# Side-chain swaps in a nanobody against a DUF4926 protein

The target was a bacterial DUF4926 domain-containing protein.

Target sequence: MLELYQRVSLNRDFPEHNLKKGDIATLVDLVPHPTDGEDGYVLEVFNAIGESINVIIVPLSTVKPLKPDEILSVRSLIEVKS

Starting nanobody, numbered sequentially along the chain: EVQLVESGGGLVKPGGSLRLSCAASGFTVSDAVMAWFRQAPGKEREFVSAILRRGRTLYADSVKGRFTISRDNAKNSLYLQMNSLRAEDTAVYYCAALGVADGGEWKDYWGQGTLVTVSS

Co-folded model of the target and the binder:
Amino acid sequence: MLELYQRVSLNRDFPEHNLKKGDIATLVDLVPHPTDGEDGYVLEVFNAIGESINVIIVPLSTVKPLKPDEILSVRSLIEVKS
Amino acid sequence: EVQLVESGGGLVKPGGSLRLSCAASGFTVSDAVMAWFRQAPGKEREFVSAILRRGRTLYADSVKGRFTISRDNAKNSLYLQMNSLRAEDTAVYYCAALGVADGGEWKDYWGQGTLVTVSS
């Protein structure tokens, strides 16, 4: 469905990765589930200035293509909790 | 049982080199995305490097050109060659196996960490 090396967005939060719904990453690989679970996408995460800051694996269903009726915005990766 | 055991950390002077090793058991390293992360005191864990199933390597920009990730499928092991070390590379380095299935869910597995200290 999705092709390698395209930019994709997350359709839910991944707090364990400090990522939120709508964050952008690059699809770099597909990993078959070793047993009967859902396969995974390997995503390379870049910050706003294009530096690679993470590599994660997420289920196929949590990723969607970017659409021409969407516009990108910027959020901070660092939040102060109180 | 999935286990990852890091070794090779230690004290090294700036400009020096270290080679970290990670022995894996309970799965085959070539079936997983293998990675190194690091965590300095008081900081969040940060990505260092990964090697994909097909052998493509990925690096955080801060280590690109200085660190080299590799794996040895015959020994079921992962390595990180660290050259031109700097004080800011001081951290506990963790081996990770990303997306290893356990009980039908995706799980990331982490080693115990090995301390690398870069100091004069």

All structures and all shifts in binding were computed, and none was checked by experiment.

## A50I/A101V/G104T/D108L

The predicted effect of A50I/A101V/G104T/D108L was strongly negative relative to the starting design. The binder's Ala50, in CDR2, had rested against target Val55, and its Ala101, in CDR3, against target Pro34. Gly104 and Asp108, also in CDR3, had only grazed the target. The variant could not be placed reliably, so crowding at position 50 was only one possible cause.

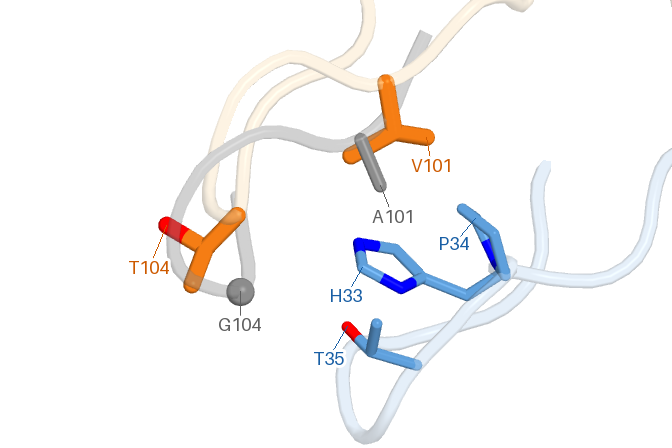
A101V and G104T near target His33, Pro34 and Thr35, with old side chains gray, new ones orange and target residues blue. Only one of the repeated predictions is pictured each time, with dashes for its possible hydrogen bonds; the text goes by what most predictions agree on, which may be fewer bonds.

## D31I/A101M

D31I/A101M left predicted affinity about the same. Binder position 31, in CDR1, made no lasting contact before or after the swap. Met101 kept the contact with target Pro34 and also reached His33, without evident benefit. The starting design remained the running best.

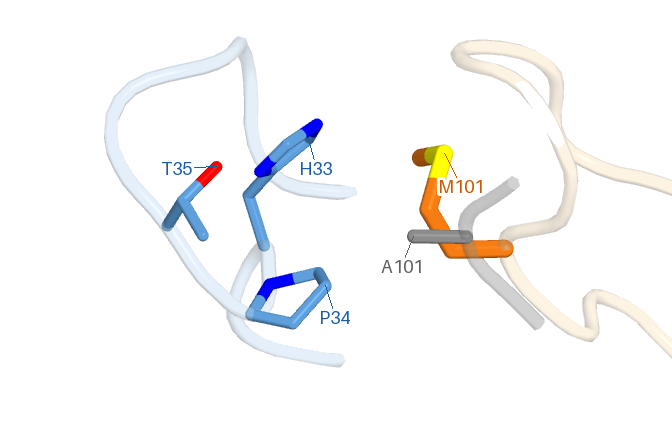
A101M beside target His33, Pro34 and Thr35.

## L52I/L58W

Predicted affinity was much lower with L52I/L58W. In CDR2, Leu52 had lain against target Val28 and Asp29, and Leu58 against target Glu44. Isoleucine branches closer to the backbone than leucine, and tryptophan is far bulkier. Either might have disturbed the fit, but no dependable complex emerged to show how.

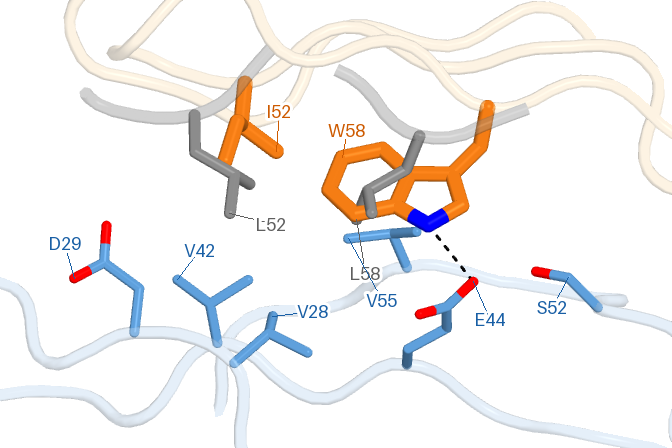
L58W and L52I with target Val28, Asp29, Glu44 and Val55.

## L58Y/L98F/A101R/E105K

L58Y/L98F/A101R/E105K was expected to reduce affinity greatly. In CDR3, Leu98 had made hydrophobic contact with target Val55 and Ile57, whereas Glu105 had no regular partner. The swaps put aromatic rings in place of interface leucines and made CDR3 more positive. The new binding geometry was uncertain, and the effects of size and charge could not be separated.

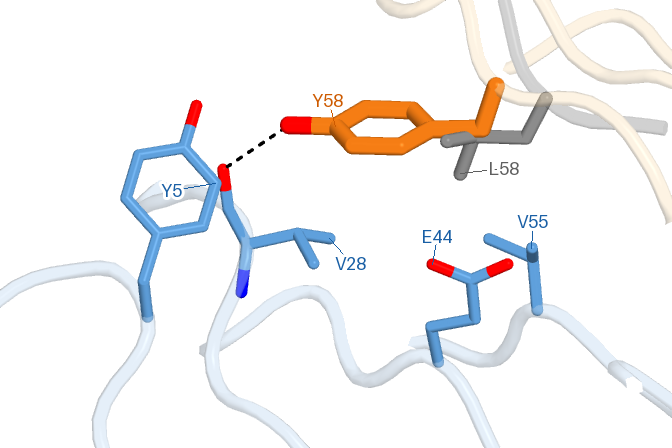
L58Y among target Tyr5, Val28, Glu44 and Val55.

## R53I/R54E/R56S/L58W

The CDR2 swaps R53I/R54E/R56S/L58W had a large negative predicted effect. The binder's Arg53 had touched target Val31 and Pro32, its Arg56 had touched target Tyr5, and its Arg54 had formed a salt bridge with target Asp29. Glutamate at 54 may have turned that attraction into repulsion, although the modelled complex was too uncertain to tell.

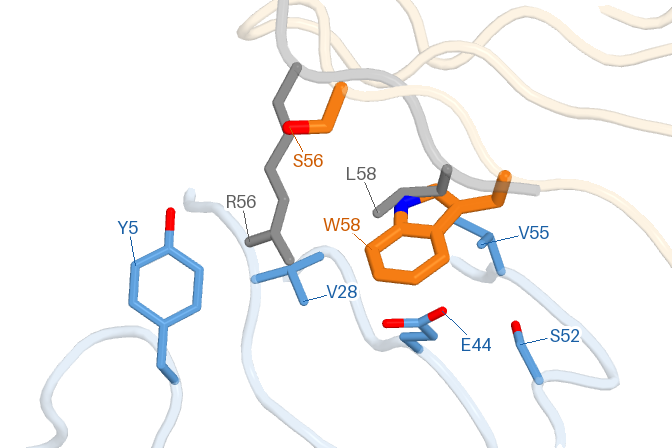
L58W and R56S near target Tyr5, Val28, Glu44 and Val55.

## D31E/L52P/Y59F/A101G

For D31E/L52P/Y59F/A101G, the predicted effect was neutral. The binder's Pro52 kept target Asp29 but lost Val28, and its Gly101 only brushed target Pro34. Meanwhile, binder Leu58 reached target Val28, Trp106 reached target Pro32, and Arg53 gained a backbone hydrogen bond to target Asp29. These gains may have offset the losses. The swaps were not carried forward.

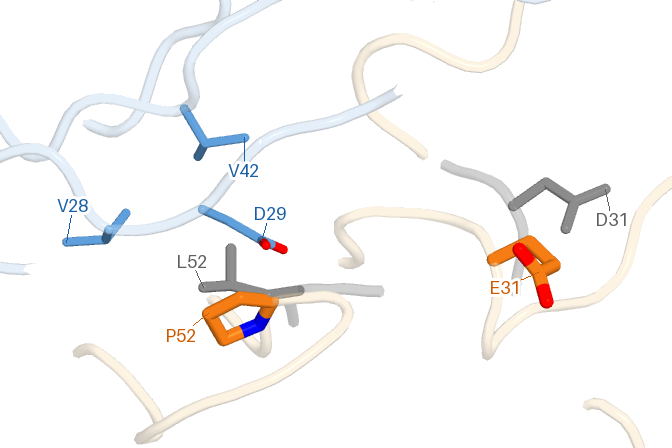
L52P and D31E with target Val28, Asp29 and Val42.

## V33W/R53I

V33W/R53I gave much lower predicted affinity. Val33, in CDR1, had fitted against the hydrophobic target residues Val42 and Ile57, and binder Arg53 against target Val31 and Pro32. Tryptophan was plausibly too large for the valine's space, but the variant had no trustworthy placement in which to check this.

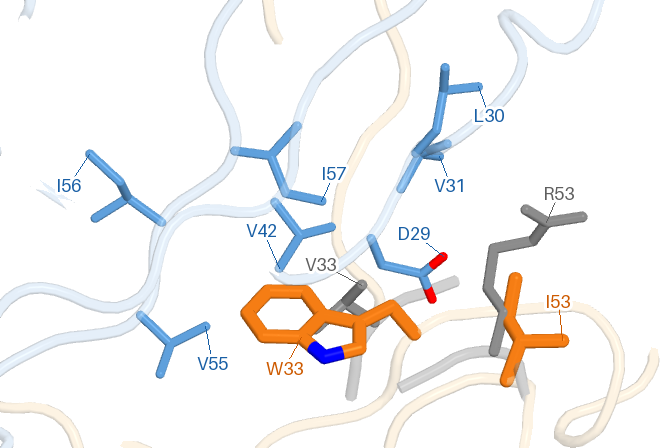
V33W and R53I near target Val31, Val42, Val55 and Ile57.

## A50V/L52K/R53V/A101T

A50V/L52K/R53V/A101T was expected to reduce affinity sharply. The original CDR2 residues had covered a largely nonpolar target surface that included Val55, Val28 and Val31. Extra bulk at binder position 50 or a charge at 52 may have suited it poorly. The new contacts remained unresolved.

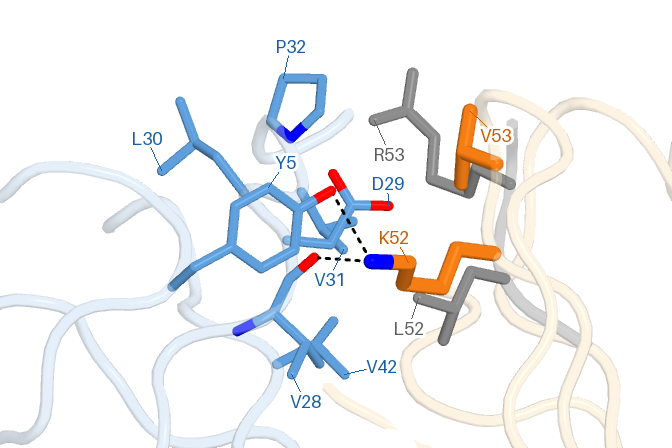
L52K and R53V beside target Val28, Asp29, Val31 and Pro32.

## D31W/L52N

The predicted effect of D31W/L52N was negative. Binder Asp31 had no stable contact to lose, but asparagine at 52 replaced a hydrocarbon side chain beside target Val28 with a polar amide. That may have cost hydrophobic contact, though without a reliable complex the tryptophan could not be ruled out.

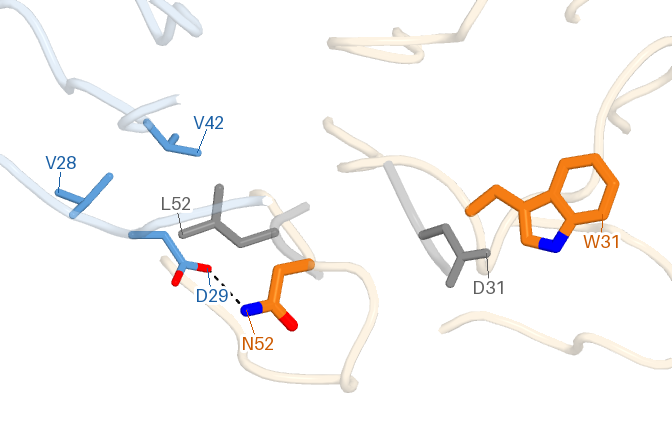
L52N and D31W with target Val28, Asp29 and Val42.

## R53F/L98T/G104N/E105N

Predicted affinity was essentially unchanged by R53F/L98T/G104N/E105N. The binder's Phe53 held target Val31 but lost Pro32, and its Thr98 held target Ile57 but lost Val55. In possible compensation, binder Asn104 reached target Gly37 and Trp106 picked up target Pro32. Arginine at 53 thus appeared replaceable in this setting, but the running best did not change.

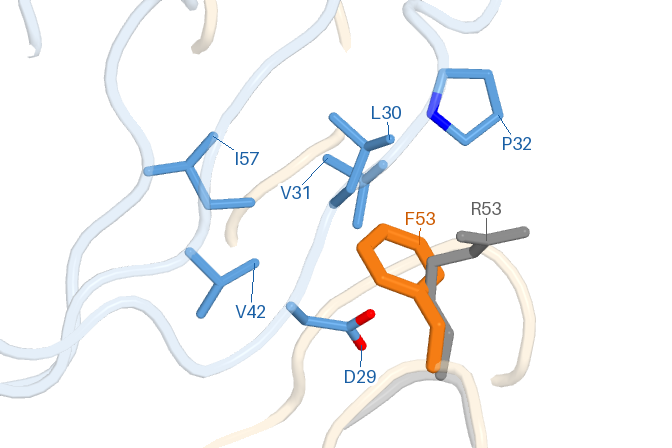
R53F near target Asp29, Leu30, Val31 and Pro32.

## L58F/Y59L

With L58F/Y59L, predicted affinity was lower. The binder's Phe58 added target Val28 and Val55 to the existing Glu44 contact, while position 59 still only skimmed target Ser52. Elsewhere, binder Val33 lost target Val42 and Trp106 gained target Pro32. The contacts did not clearly explain the decline.

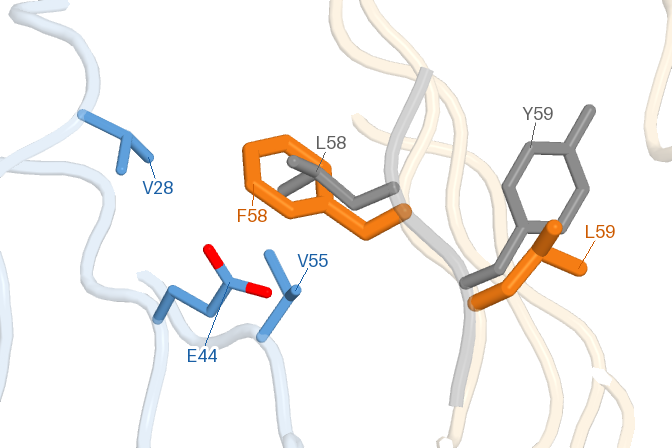
L58F and Y59L with target Val28, Glu44 and Val55.

## A50E/L58V

A50E/L58V had a strongly negative predicted effect. Glutamate introduced a charge where binder Ala50 had met target Val55, and valine shortened the side chain that had reached target Glu44. Burying a carboxylate against hydrocarbon is costly, which offered a likely reason, although no convincing bound arrangement was found.

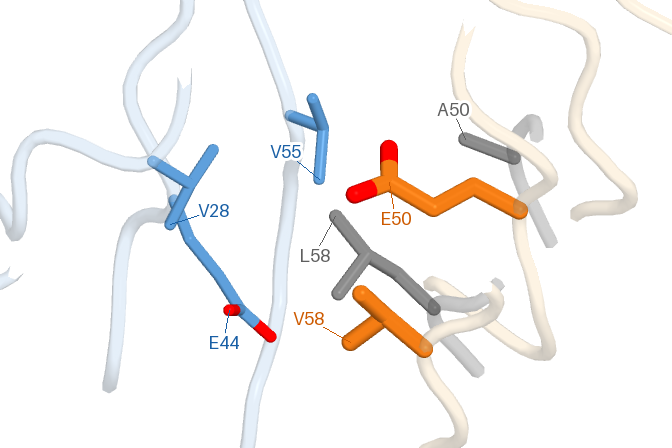
L58V and A50E near target Val28, Glu44 and Val55.

## R53I/G104L

R53I/G104L was expected to enhance affinity, and it replaced the starting design as the running best. Where binder Gly104 had only grazed target His33 and Thr35, Leu104 lay against Asp36 and Gly37 in the same target loop. Binder Gly103 also gained a backbone hydrogen bond to target His33.

The binder's Ile53 kept target Val31, its Trp106 took over target Pro32, and its Leu98 lost target Ile57. Closer engagement of the loop by CDR3 was a plausible source of the gain, though neither swap was tested alone.

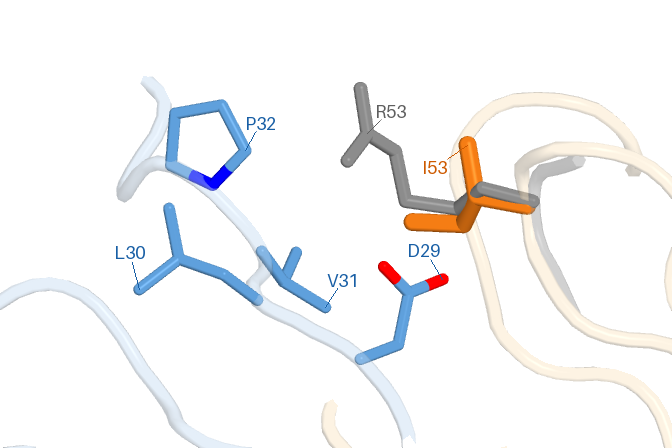
R53I beside target Asp29, Leu30, Val31 and Pro32.

## L98Y/W106Q

Predicted affinity for L98Y/W106Q was far lower than for the running best. The binder's Trp106 had nestled among target Val31, Pro32, His33, Asp39, Gly40 and Ile57, with a hydrogen bond to the backbone of Glu38. Glutamine probably could not replace that broad ring, and tyrosine at 98 may have crowded target Val55. The variant's own contacts could not be assigned reliably.

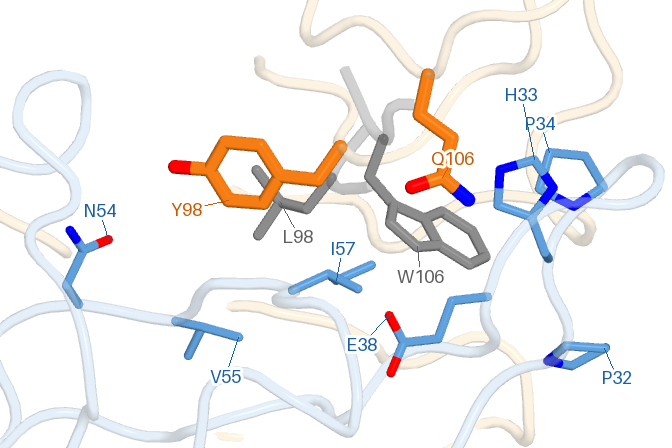
W106Q and L98Y among target Pro32, His33, Glu38, Val55 and Ile57.

## I53R/Y59G/L98V/V100I

The predicted effect of I53R/Y59G/L98V/V100I was positive, and this variant, still carrying Leu104, became the running best. The restored binder Arg53 kept target Val31 and added interactions unavailable to an isoleucine side chain: a salt bridge with target Asp29 and a hydrogen bond to the backbone of target Leu30.

The binder's smaller Val98 met target Ile56 and Ile57 instead of Val55, while its Gly59 and Ile100 made little or no contact. Binder Leu58 gained target Val55 and Leu104 gained a backbone hydrogen bond to target His33, although Val33 lost target Ile57. No single swap could be credited.

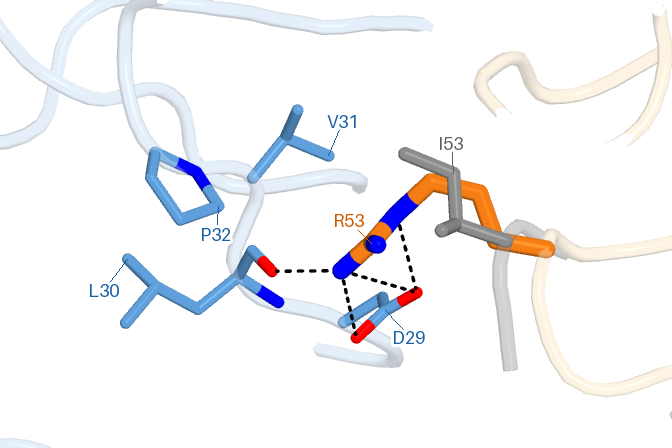
I53R beside target Asp29, Leu30, Val31 and Pro32.

## R56N/G59Y/V98L/I100V

R56N/G59Y/V98L/I100V was expected to reduce affinity and was not kept. The binder's shorter Asn56 scarcely reached target Tyr5, and its Leu98 returned to target Val55 and Ile57. Although unchanged, binder Arg53 lost its salt bridge with target Asp29, and Phe47 lost target Ser52. These losses may have outweighed the renewed contact of binder Val33 with target Ile57. The salt bridge appeared to depend on other binder positions.

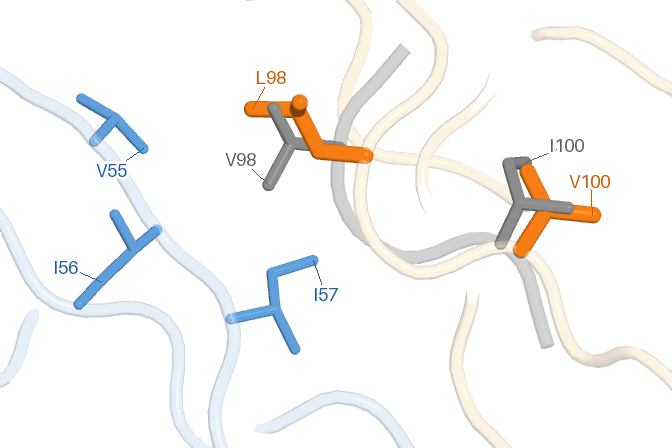
V98L and I100V with target Val55, Ile56 and Ile57.

## V33A/L58F

Predicted affinity was higher with V33A/L58F, which became the running best. The binder's Ala33 kept only a faint contact with target Val42, while its Phe58 covered target Glu44 and Val55, as leucine had. Binder Ala50 now met target Val55, and Arg56 formed a salt bridge with target Glu44.

Shrinking one side chain while enlarging another may have let CDR2 settle more closely. L58F had accompanied lower predicted affinity when paired with Y59L, so any benefit seemed to depend on the surrounding residues.

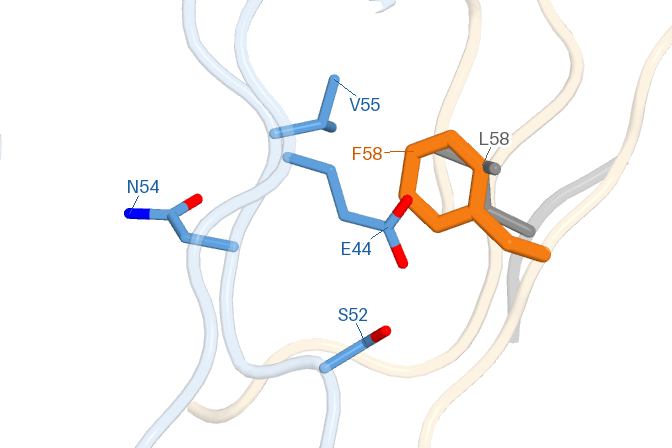
L58F near target Glu44, Ser52, Asn54 and Val55.

## F58L/L104D

F58L/L104D had a negative predicted effect and was not kept. Binder positions 58 and 50 both lost target Val55, and Arg56 exchanged its salt bridge with target Glu44 for a hydrogen bond to target Tyr5. Binder Asp104 lost the contacts with target Asp36 and Gly37 and the backbone hydrogen bond to target His33. The acidic loop may have repelled the aspartate, but either swap could have contributed.

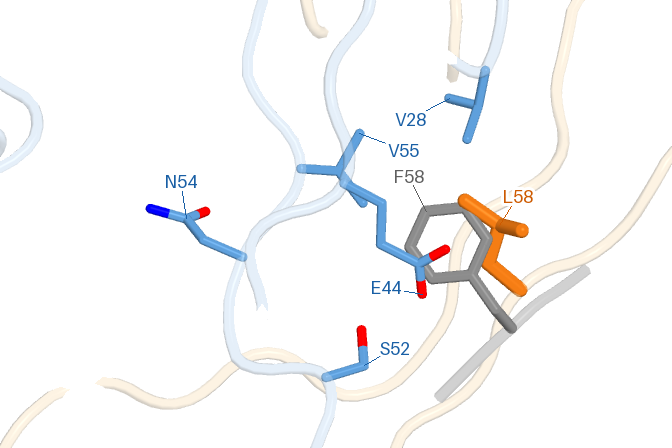
F58L near target Val28, Glu44 and Val55.

## V33A/L58F/Y59G/L98V/V100I/G104L

The overall best design carried V33A/L58F/Y59G/L98V/V100I/G104L. Its predicted affinity was much higher than that of the starting nanobody, and its interface was modelled with confidence.

Final sequence: EVQLVESGGGLVKPGGSLRLSCAASGFTVSDAAMAWFRQAPGKEREFVSAILRRGRTFGADSVKGRFTISRDNAKNSLYLQMNSLRAEDTAVYYCAAVGIADGLEWKDYWGQGTLVTVSS

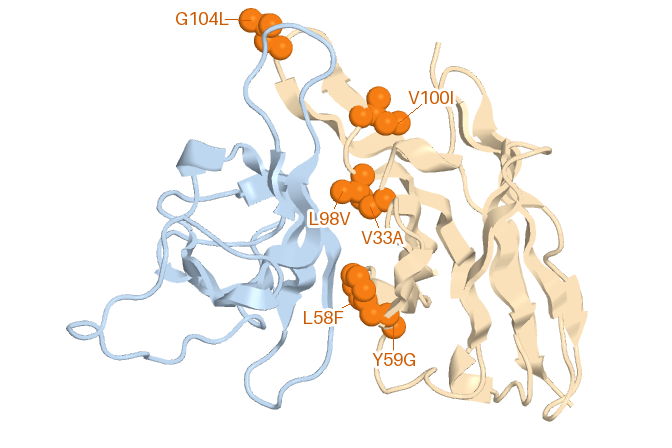
The whole final complex, with the target pale blue, the binder pale orange and side chains that differ from the start as orange spheres.

At the target loop from Pro32 to Asp39, the predictions favored a CDR3 with the broad ring of Trp106, a hydrophobic leucine at 104, and backbone hydrogen bonds from positions 103 and 104 to target His33. Along the target strand from Ile53 to Ile57, they favored nonpolar binder side chains of matched size: framework Phe47, a small Ala50, a compact Val98, and Phe58 in the company of Ala33 and Gly59. In CDR2 they also favored Leu52 against target Val28, and arginines at 53 and 56 opposite target Asp29 and Glu44. Binder Asp61 remained close to the like-charged target Glu51, a possible weakness that no swap tested directly.

The predictions disfavored variants that replaced binder Trp106, enlarged Ala50, placed aromatic rings at 33 or 98, put tryptophan, tyrosine or valine at 58, put isoleucine, lysine or asparagine at 52, or brought acidic side chains to 54 or 104. Because all these swaps came with others, each caution was an inference from combined changes.